Biochemist: What is the starting design, and how does it sit? The target comes from the sulfite reductase [NADPH] flavoprotein alpha-component (cysJ) of Buchnera aphidicola subsp. Schizaphis graminum.

Target sequence: YKPAVATVLLNQKITGRNSTKDVHHIELDITNSNIVYTPGDALGVWYQNSSQLIKQILKLLSIRISDKVKVKDKIITIFEALKKNFELTTNTKHIIQKYTDVTQNKFLKKIISDNKKLNNYVKKTPLLKMIYDHPKKLSSQQLISILRPLKPRLYSISSSQSEMNDEVHITVGVVKKQISGTIHLGGSSSYLSQFLKIDDSVKIFVEEKSNFRLP

Starting nanobody: QVQLVESGGGMVQPGGSLRLSCAASGFTFSDYDMAWVRRAPGKGPEWVSDISGSGDSTSYADSVKGRFTISRDNAKNTLYLQMNSLKPEDTALYYCVSEYYEWGDADFSWGQGTQVTVSS

Predicted starting complex, target first:
């Protein structure tokens, strides 16, 4: 695929004030992007992590926001690195193993030694919760070594290019979960629903293979 | 693969009733919240109603509250929308929507829609 830049035309909450769901309809202008899509395609969206999430993580790990790290031959602040370059919400077995190795956490060592416990822990424990439950002072470079690169998120396309040839529409549910007294926001859904405004640019691509989407 | 197939649309006079159905397959139906979304000509999508996976919790748009009833039959993997006291403003393409969550995001699977036309 080739990335393109789209412009936000509309970002509208479509659920009512009495609904427990927070769902947004988003319309993107693709006029000059050379993007072509068909029914069943998905839209990949690059997002940025929220400043709030970044600050929570850094505080729990005793890392200064202004600390410098090396990312791909560039030296930038840890804040900038976390904002655009790394996944901060999804937890994986690999991430858990790396965090355990760096922190030497005894509880997590027991979890990773038992495949059934590890599988269950991965399902129930987002990254922020693991760090919240098991904080440790880390260097900025140690944190980077644990994390996975940020990946774009896929959304089902809700428009037809035959009817709306210059636009692509998606529907985004905002995810908020309270885990251990902490509110966890979805990275891409919160970016798209709360921070993108009309006329903002967003980086996108089309994924043609909707049949490979998981239920 | 998730599939959602709507049926039950048609033409009806104002004040009439219709019952929409959505047959679901390709996933464990009872684990997922479901919704009806409609698109009227020249308008954006409207979230009409939603129902929890168990069926215990429902919500409705103000425009349909008291007239529409969402329900589900988890044994038959079927979502329903009973529409009473229909108005011309209810004319739209009605979509069955399955809402599922991975940690951090919600995504939606959509049916192809069933047309409801309310005209005198």
């Amino acid at each position: 695929y080739k990335p393109a830049v789209a412009t936000v035309l509309l970002n509208q909450k479509i659920t009512g004030r009495n609904s427990t769901k927070d769902v947004h309809h988003i319309e993107l202008d693709i006029t000059n992007s050379n993007i072509v899509y068909t029914p069943g395609d998905a839209l990949g969206v690059w997002y940025q992590n929220s400043s709030q999430l970044i600050k929570q993580i850094l505080k729990l790990l005793s890392i200064r926001i202004s600390d410098k790290v090396k990312v791909k031959d560039k030296i930038i602040t840890i804040f900038e690195a976390l904002k655009k370059n790394f996944e901060l919400t999804t937890n994986t077995k690999h991430i858990i193993q790396k965090y355990t190795d760096v922190t030497q956490n005894k509880f997590l060592k027991k979890i990773i030694s038992d495949n059934k416990k590890l599988n269950n822990y991965v399902k129930k424990t987002p990254l922020l919760k693991m760090i919240y439950d098991h904080p440790k002072k880390l260097s900025s470079q140690q944190l980077i070594s644990i994390l996975r690169p940020l990946k774009p998120r896929l959304y089902s396309i809700s428009s037809s290019q035959s009817e709306m040839n210059d636009e692509v529409h998606i529907t985004v549910g905002v995810v908020k979960k309270q885990i251990s007294g902490t509110i966890h926001l979805g990275g891409s859904s919160s970016y798209l629903s709360q921070f993108l405004k009309i006329d903002d640019s967003v980086k996108i691509f089309v994924e043609e293979k909707s049949n490979f989407r998981l239920p | 693969q998730v599939q959602l197939v709507e049926s039950g649309g048609g033409m009806v006079q104002p004040g009439g009733s219709l019952r929409l159905s959505c047959a679901a397959s390709g996933f464990t139906f009872s684990d997922y919240d479901m919704a009806w979304v409609r698109r009227a000509p020249g308008k954006g999508p409207e979230w009409v109603s939603d129902i929890s996976g168990s069926g215990d919790s429902t919500s409705y748009a103000d425009s349909v509250k008291g007239r529409f009833t969402i329900s589900r039959d988890n044994a038959k993997n079927t979502l329903y929308l009973q529409m009473n006291s229909l108005k011309p403003e209810d004319t739209a393409l009605y979509y069955c929507v399955s809402e599922y969550y991975e940690w951090g995001d919600a995504d939606f699977s959509w049916g192809q829609g069933t047309q409801v036309t309310v005209s005198s």

Structural biologist: The structures and binding changes all come from a model's predictions, not from measurements. Numbering is sequential along each chain.

The nanobody leans on CDR3: F108 lies against target V23, T171, V172 and G173, W103 meets P126, I179 and H184, and D105 forms a salt bridge with R153. Binder D33, D50 and E99 surround target K21, while framework W47 covers target I14, T15 and V23.

Biochemist: The first round is G104Y in CDR3, where glycine only grazes target V175, G186, G187 and S189. What happens?

Structural biologist: The modelled interface improves, so Y104 is kept. It rests against target T89, P126, K177, H184, L185 and G186, with a backbone hydrogen bond to S189. The ring probably fills space that glycine leaves empty.

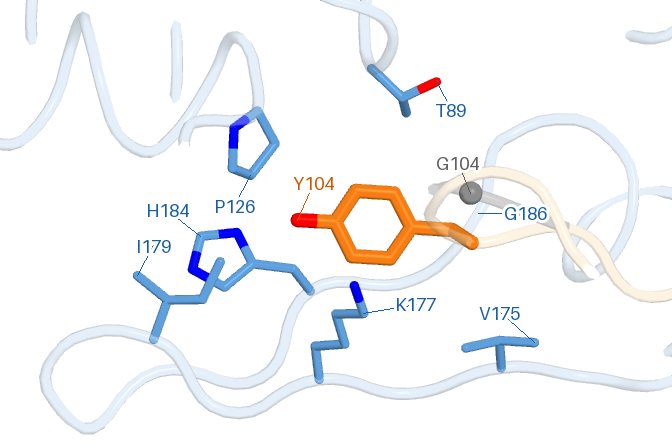
G104Y near target T89, P126 and H184, with the old residue gray, the new one orange and the target's residues blue. In every panel, a dashed line is a polar contact in that particular model; some don't hold up in repeat predictions, and the text doesn't count them.

Biochemist: And S98A? That CDR3 serine just brushes target L214.

Structural biologist: Predicted binding is about the same, and serine stays. Alanine finds no lasting partner, which suggests the hydroxyl contributes little.

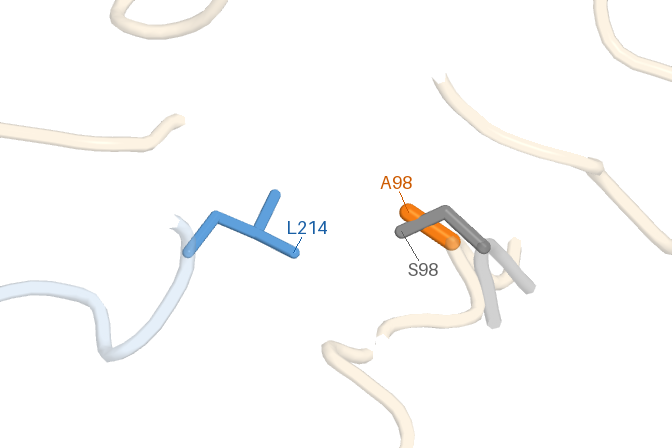
S98A beside target L214.

Biochemist: What about S98K, putting a long, charged side chain near L214?

Structural biologist: It is predicted to be tolerated, without gain, and is not kept. The nanobody shifts and its Q1 reaches target N211 and F212, but the lysine has no steady contact.

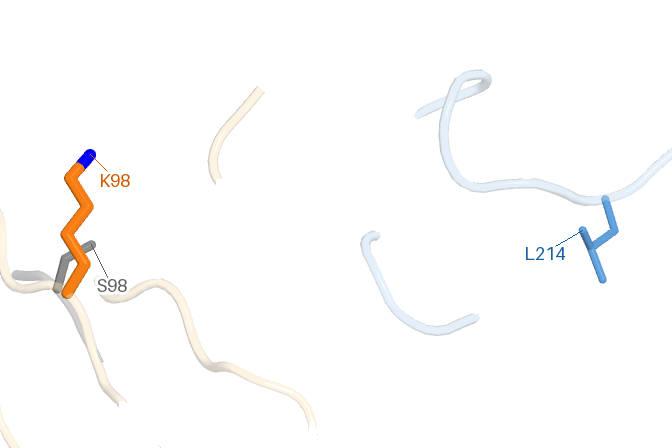
S98K beside target L214.

Biochemist: In CDR2, D50 hydrogen-bonds to target S19 and lies against K21. How does D50Y fare?

Structural biologist: It is expected to hurt badly, so aspartate stays. Tyrosine still touches K21, but the S19 bond goes, as does binder D33's packing against K21. A bulky neutral ring probably disrupts the acidic cluster around that lysine.

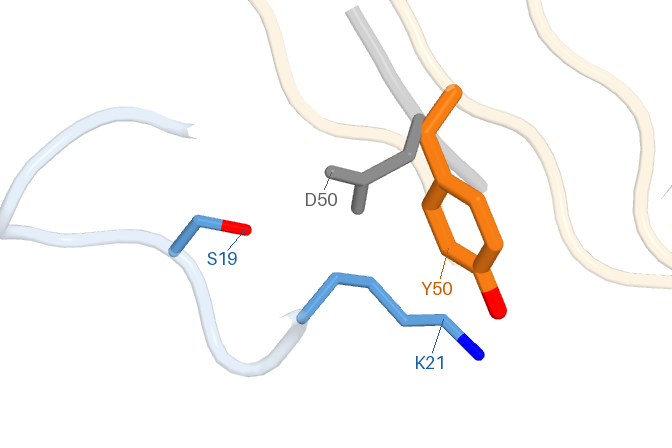
D50Y with target S19 and K21.

Biochemist: Back at the serine that skims target L214, what does S98R do?

Structural biologist: This variant is predicted to bind slightly more tightly and becomes the best design so far. Arginine holds no steady target contact, though binder D50 gains a salt bridge to target K21 and W103 reaches K177. Any benefit seems indirect, and charge alone is an unlikely explanation, since lysine makes no difference.

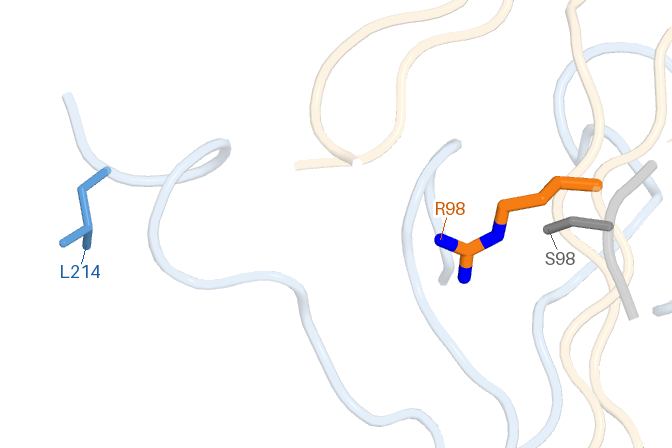
S98R beside target L214.

Biochemist: A106 in CDR3 sits against target G173. What comes of A106N?

Structural biologist: Expected affinity hardly moves, and alanine remains. Asparagine touches target Y155, V172 and G173 and hydrogen-bonds to the backbone of T171 and G173. Binder D107, however, loses its bonds to target S156, perhaps cancelling the gain.

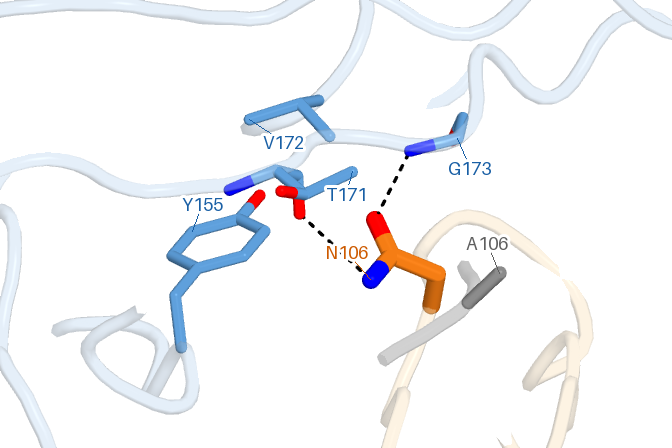
A106N among target Y155, T171, V172 and G173.

Biochemist: And a smaller polar group against G173, with A106S?

Structural biologist: That is predicted to be neutral and is set aside. Serine bonds to the G173 backbone, but the pose shifts and binder Y104 loses contact with target P126, G186 and S189. It looks like another even trade.

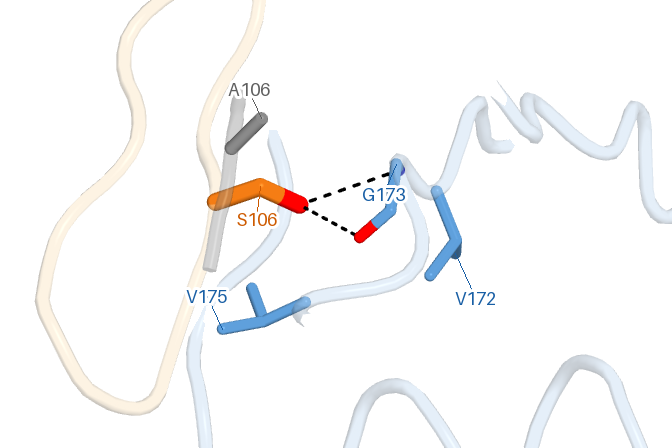
A106S with target V172, G173 and V175.

Biochemist: What if A106G removes the methyl group beside G173?

Structural biologist: The modelled interface is no better or worse, so A106 stays. The nanobody repositions, leaving glycine in faint contact with target L154 and Y155. Apparently the methyl is not essential.

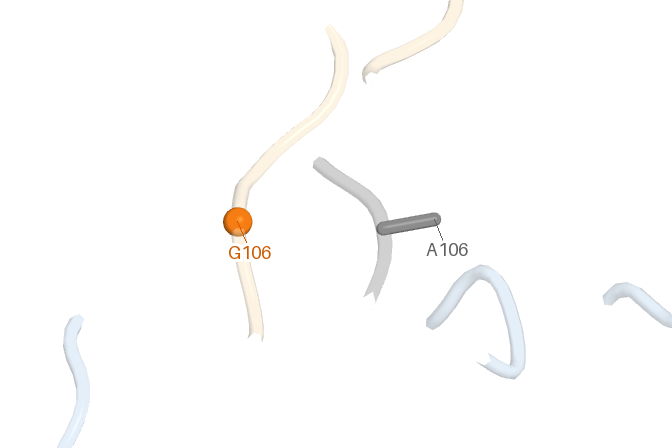
A106G, with the old binder overlaid on the new pose and no target residue near enough to draw.

Biochemist: Binder Y104 now contacts target T89, P126, H184, L185 and G186, with its backbone bond to S189. What does the substitution Y104W give?

Structural biologist: It is expected to enhance affinity slightly and is carried forward. Tryptophan keeps that packing and adds target T90, although the S189 bond disappears. The larger ring probably covers the patch more fully.

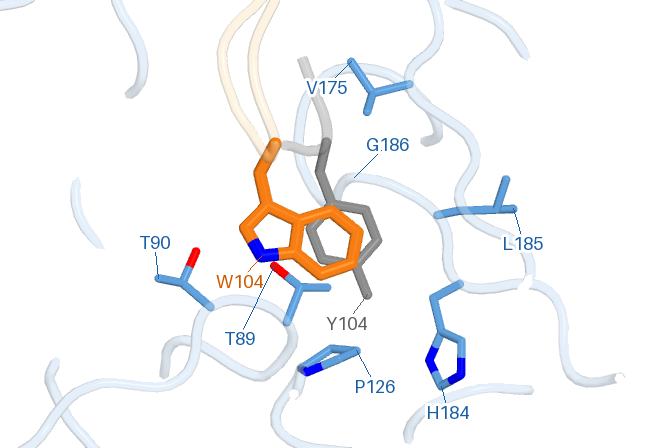
Y104W against target T89, T90, P126, H184, L185 and G186.

Biochemist: Its neighbour D105 pairs with target R153. How about D105E?

Structural biologist: The modelled interface deteriorates a little, so D105 is retained. Glutamate preserves the salt bridge and lies along R153, but binder D107 loses its hydrogen bonds to target S156. The extra length may nudge the loop out of place.

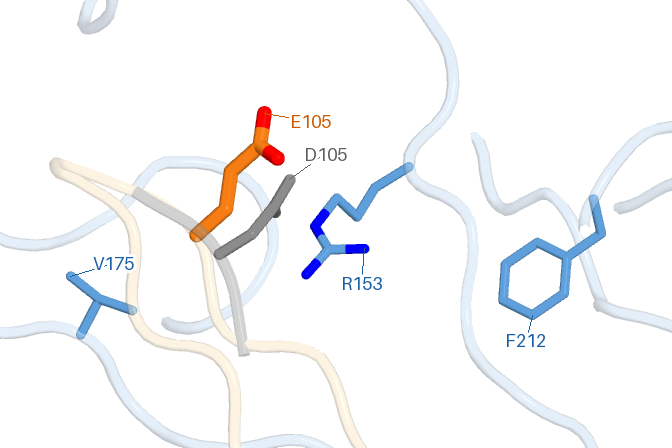
D105E with target R153, V175 and F212.

Biochemist: E102 in CDR3 scarcely reaches target V175. What happens in the E102L round?

Structural biologist: The variant is predicted to bind more weakly and is dropped. Leucine makes equally little contact. Farther away, framework R39 loses its salt bridge to target E27, and P45 and W47 lose interactions with target I14. The local contacts do not explain the result.

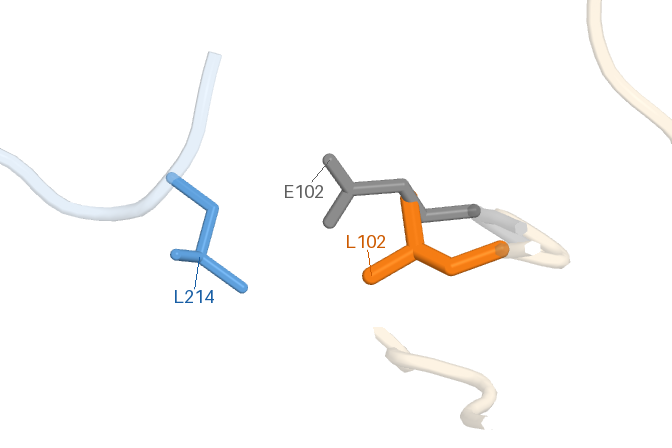
E102L with target L214.

Biochemist: And S109A, where the CDR3 serine lightly touches target S156?

Structural biologist: It is predicted to be tolerated but offers no advantage, so serine remains. Alanine has no stable target contact, consistent with a peripheral position.

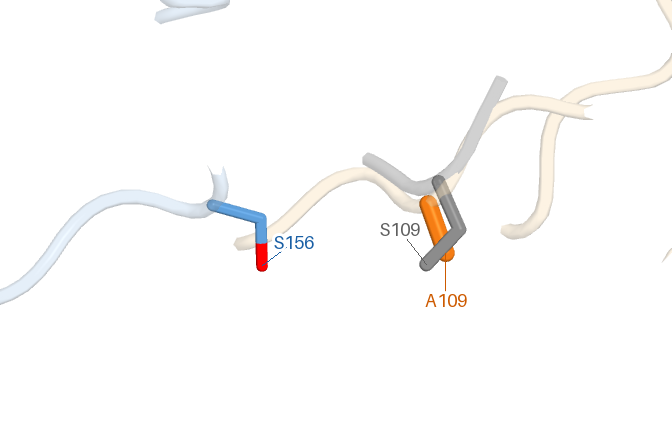
S109A near target S156.

Biochemist: D107 in CDR3 hydrogen-bonds to both the backbone and side chain of target S156. What does D107F do?

Structural biologist: Computed binding stays roughly level, and D107 is kept. Phenylalanine leans on target Y155 instead, so aromatic packing may make up for the missing bonds.

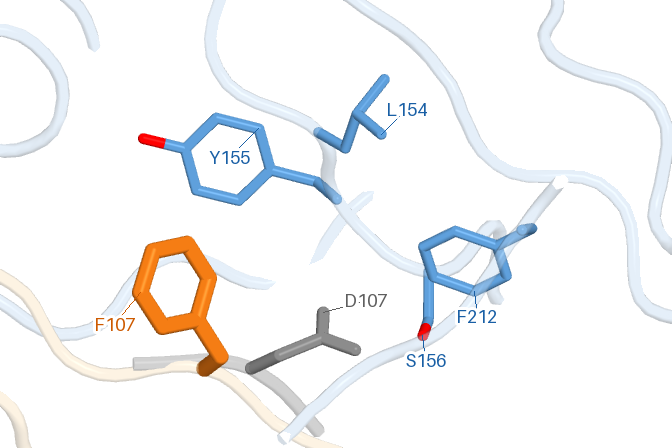
D107F with target L154, Y155, S156 and F212.

Biochemist: Next door, binder F108 covers target V23, T171, V172 and G173. What about F108T?

Structural biologist: It is predicted to be severely damaging, and phenylalanine stays. The variant cannot be placed reliably, so its contacts are unknown. Threonine is probably too small and polar to replace the ring.

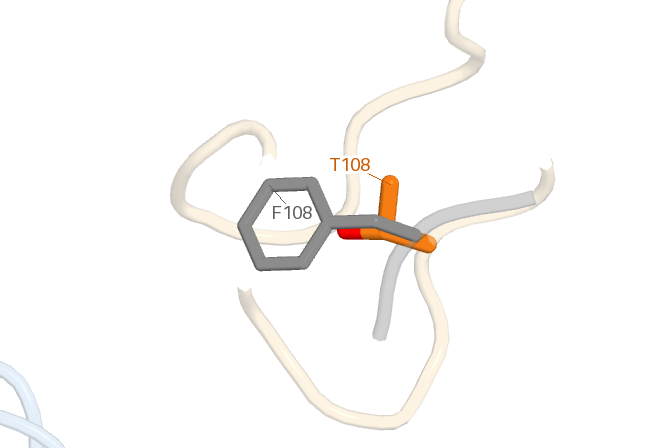
F108T, with the old binder overlaid on the new pose and no target residue near enough to draw.

Biochemist: Which design comes out best overall?

Structural biologist: The one carrying S98R and G104W relative to the start. It is predicted to bind far more tightly than the starting nanobody, with moderate confidence in the modelled interface.

Final sequence: QVQLVESGGGMVQPGGSLRLSCAASGFTFSDYDMAWVRRAPGKGPEWVSDISGSGDSTSYADSVKGRFTISRDNAKNTLYLQMNSLKPEDTALYYCVREYYEWWDADFSWGQGTQVTVSS

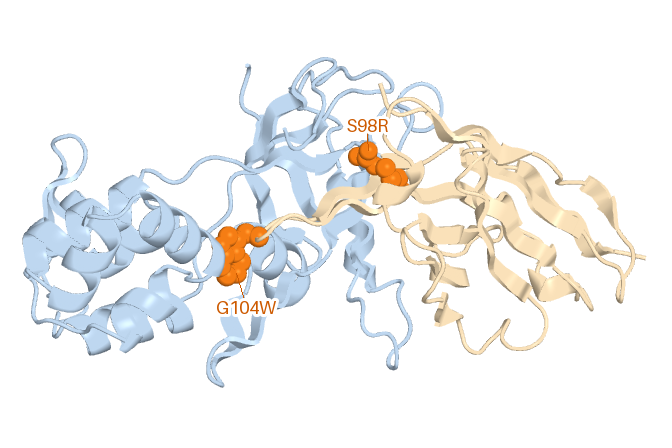
The whole final complex, with the target pale blue, the binder pale orange, and binder R98 and W104 as orange spheres.

Biochemist: So what does this target want from a binder?

Structural biologist: The predictions favor large aromatics at two CDR3 positions: phenylalanine at 108, against target V23 and T171 to G173, and tryptophan at 104, slightly ahead of tyrosine, across T89, T90, P126 and H184 to G186. They also favor aspartate at binder 50, facing target K21 alongside binder D33 and E99, and mildly prefer aspartate to glutamate at 105, facing target R153. Framework R39, P45, W47 and W110 extend the interface, though no substitution tests them.

Arginine at binder 98 offers a small, apparently indirect predicted gain, while 106, 107 and 109 accept the substitutions tried without benefit. The predictions argue most strongly against shrinking F108 to threonine or putting tyrosine at 50, and also against leucine at 102, even though that position hardly meets the target.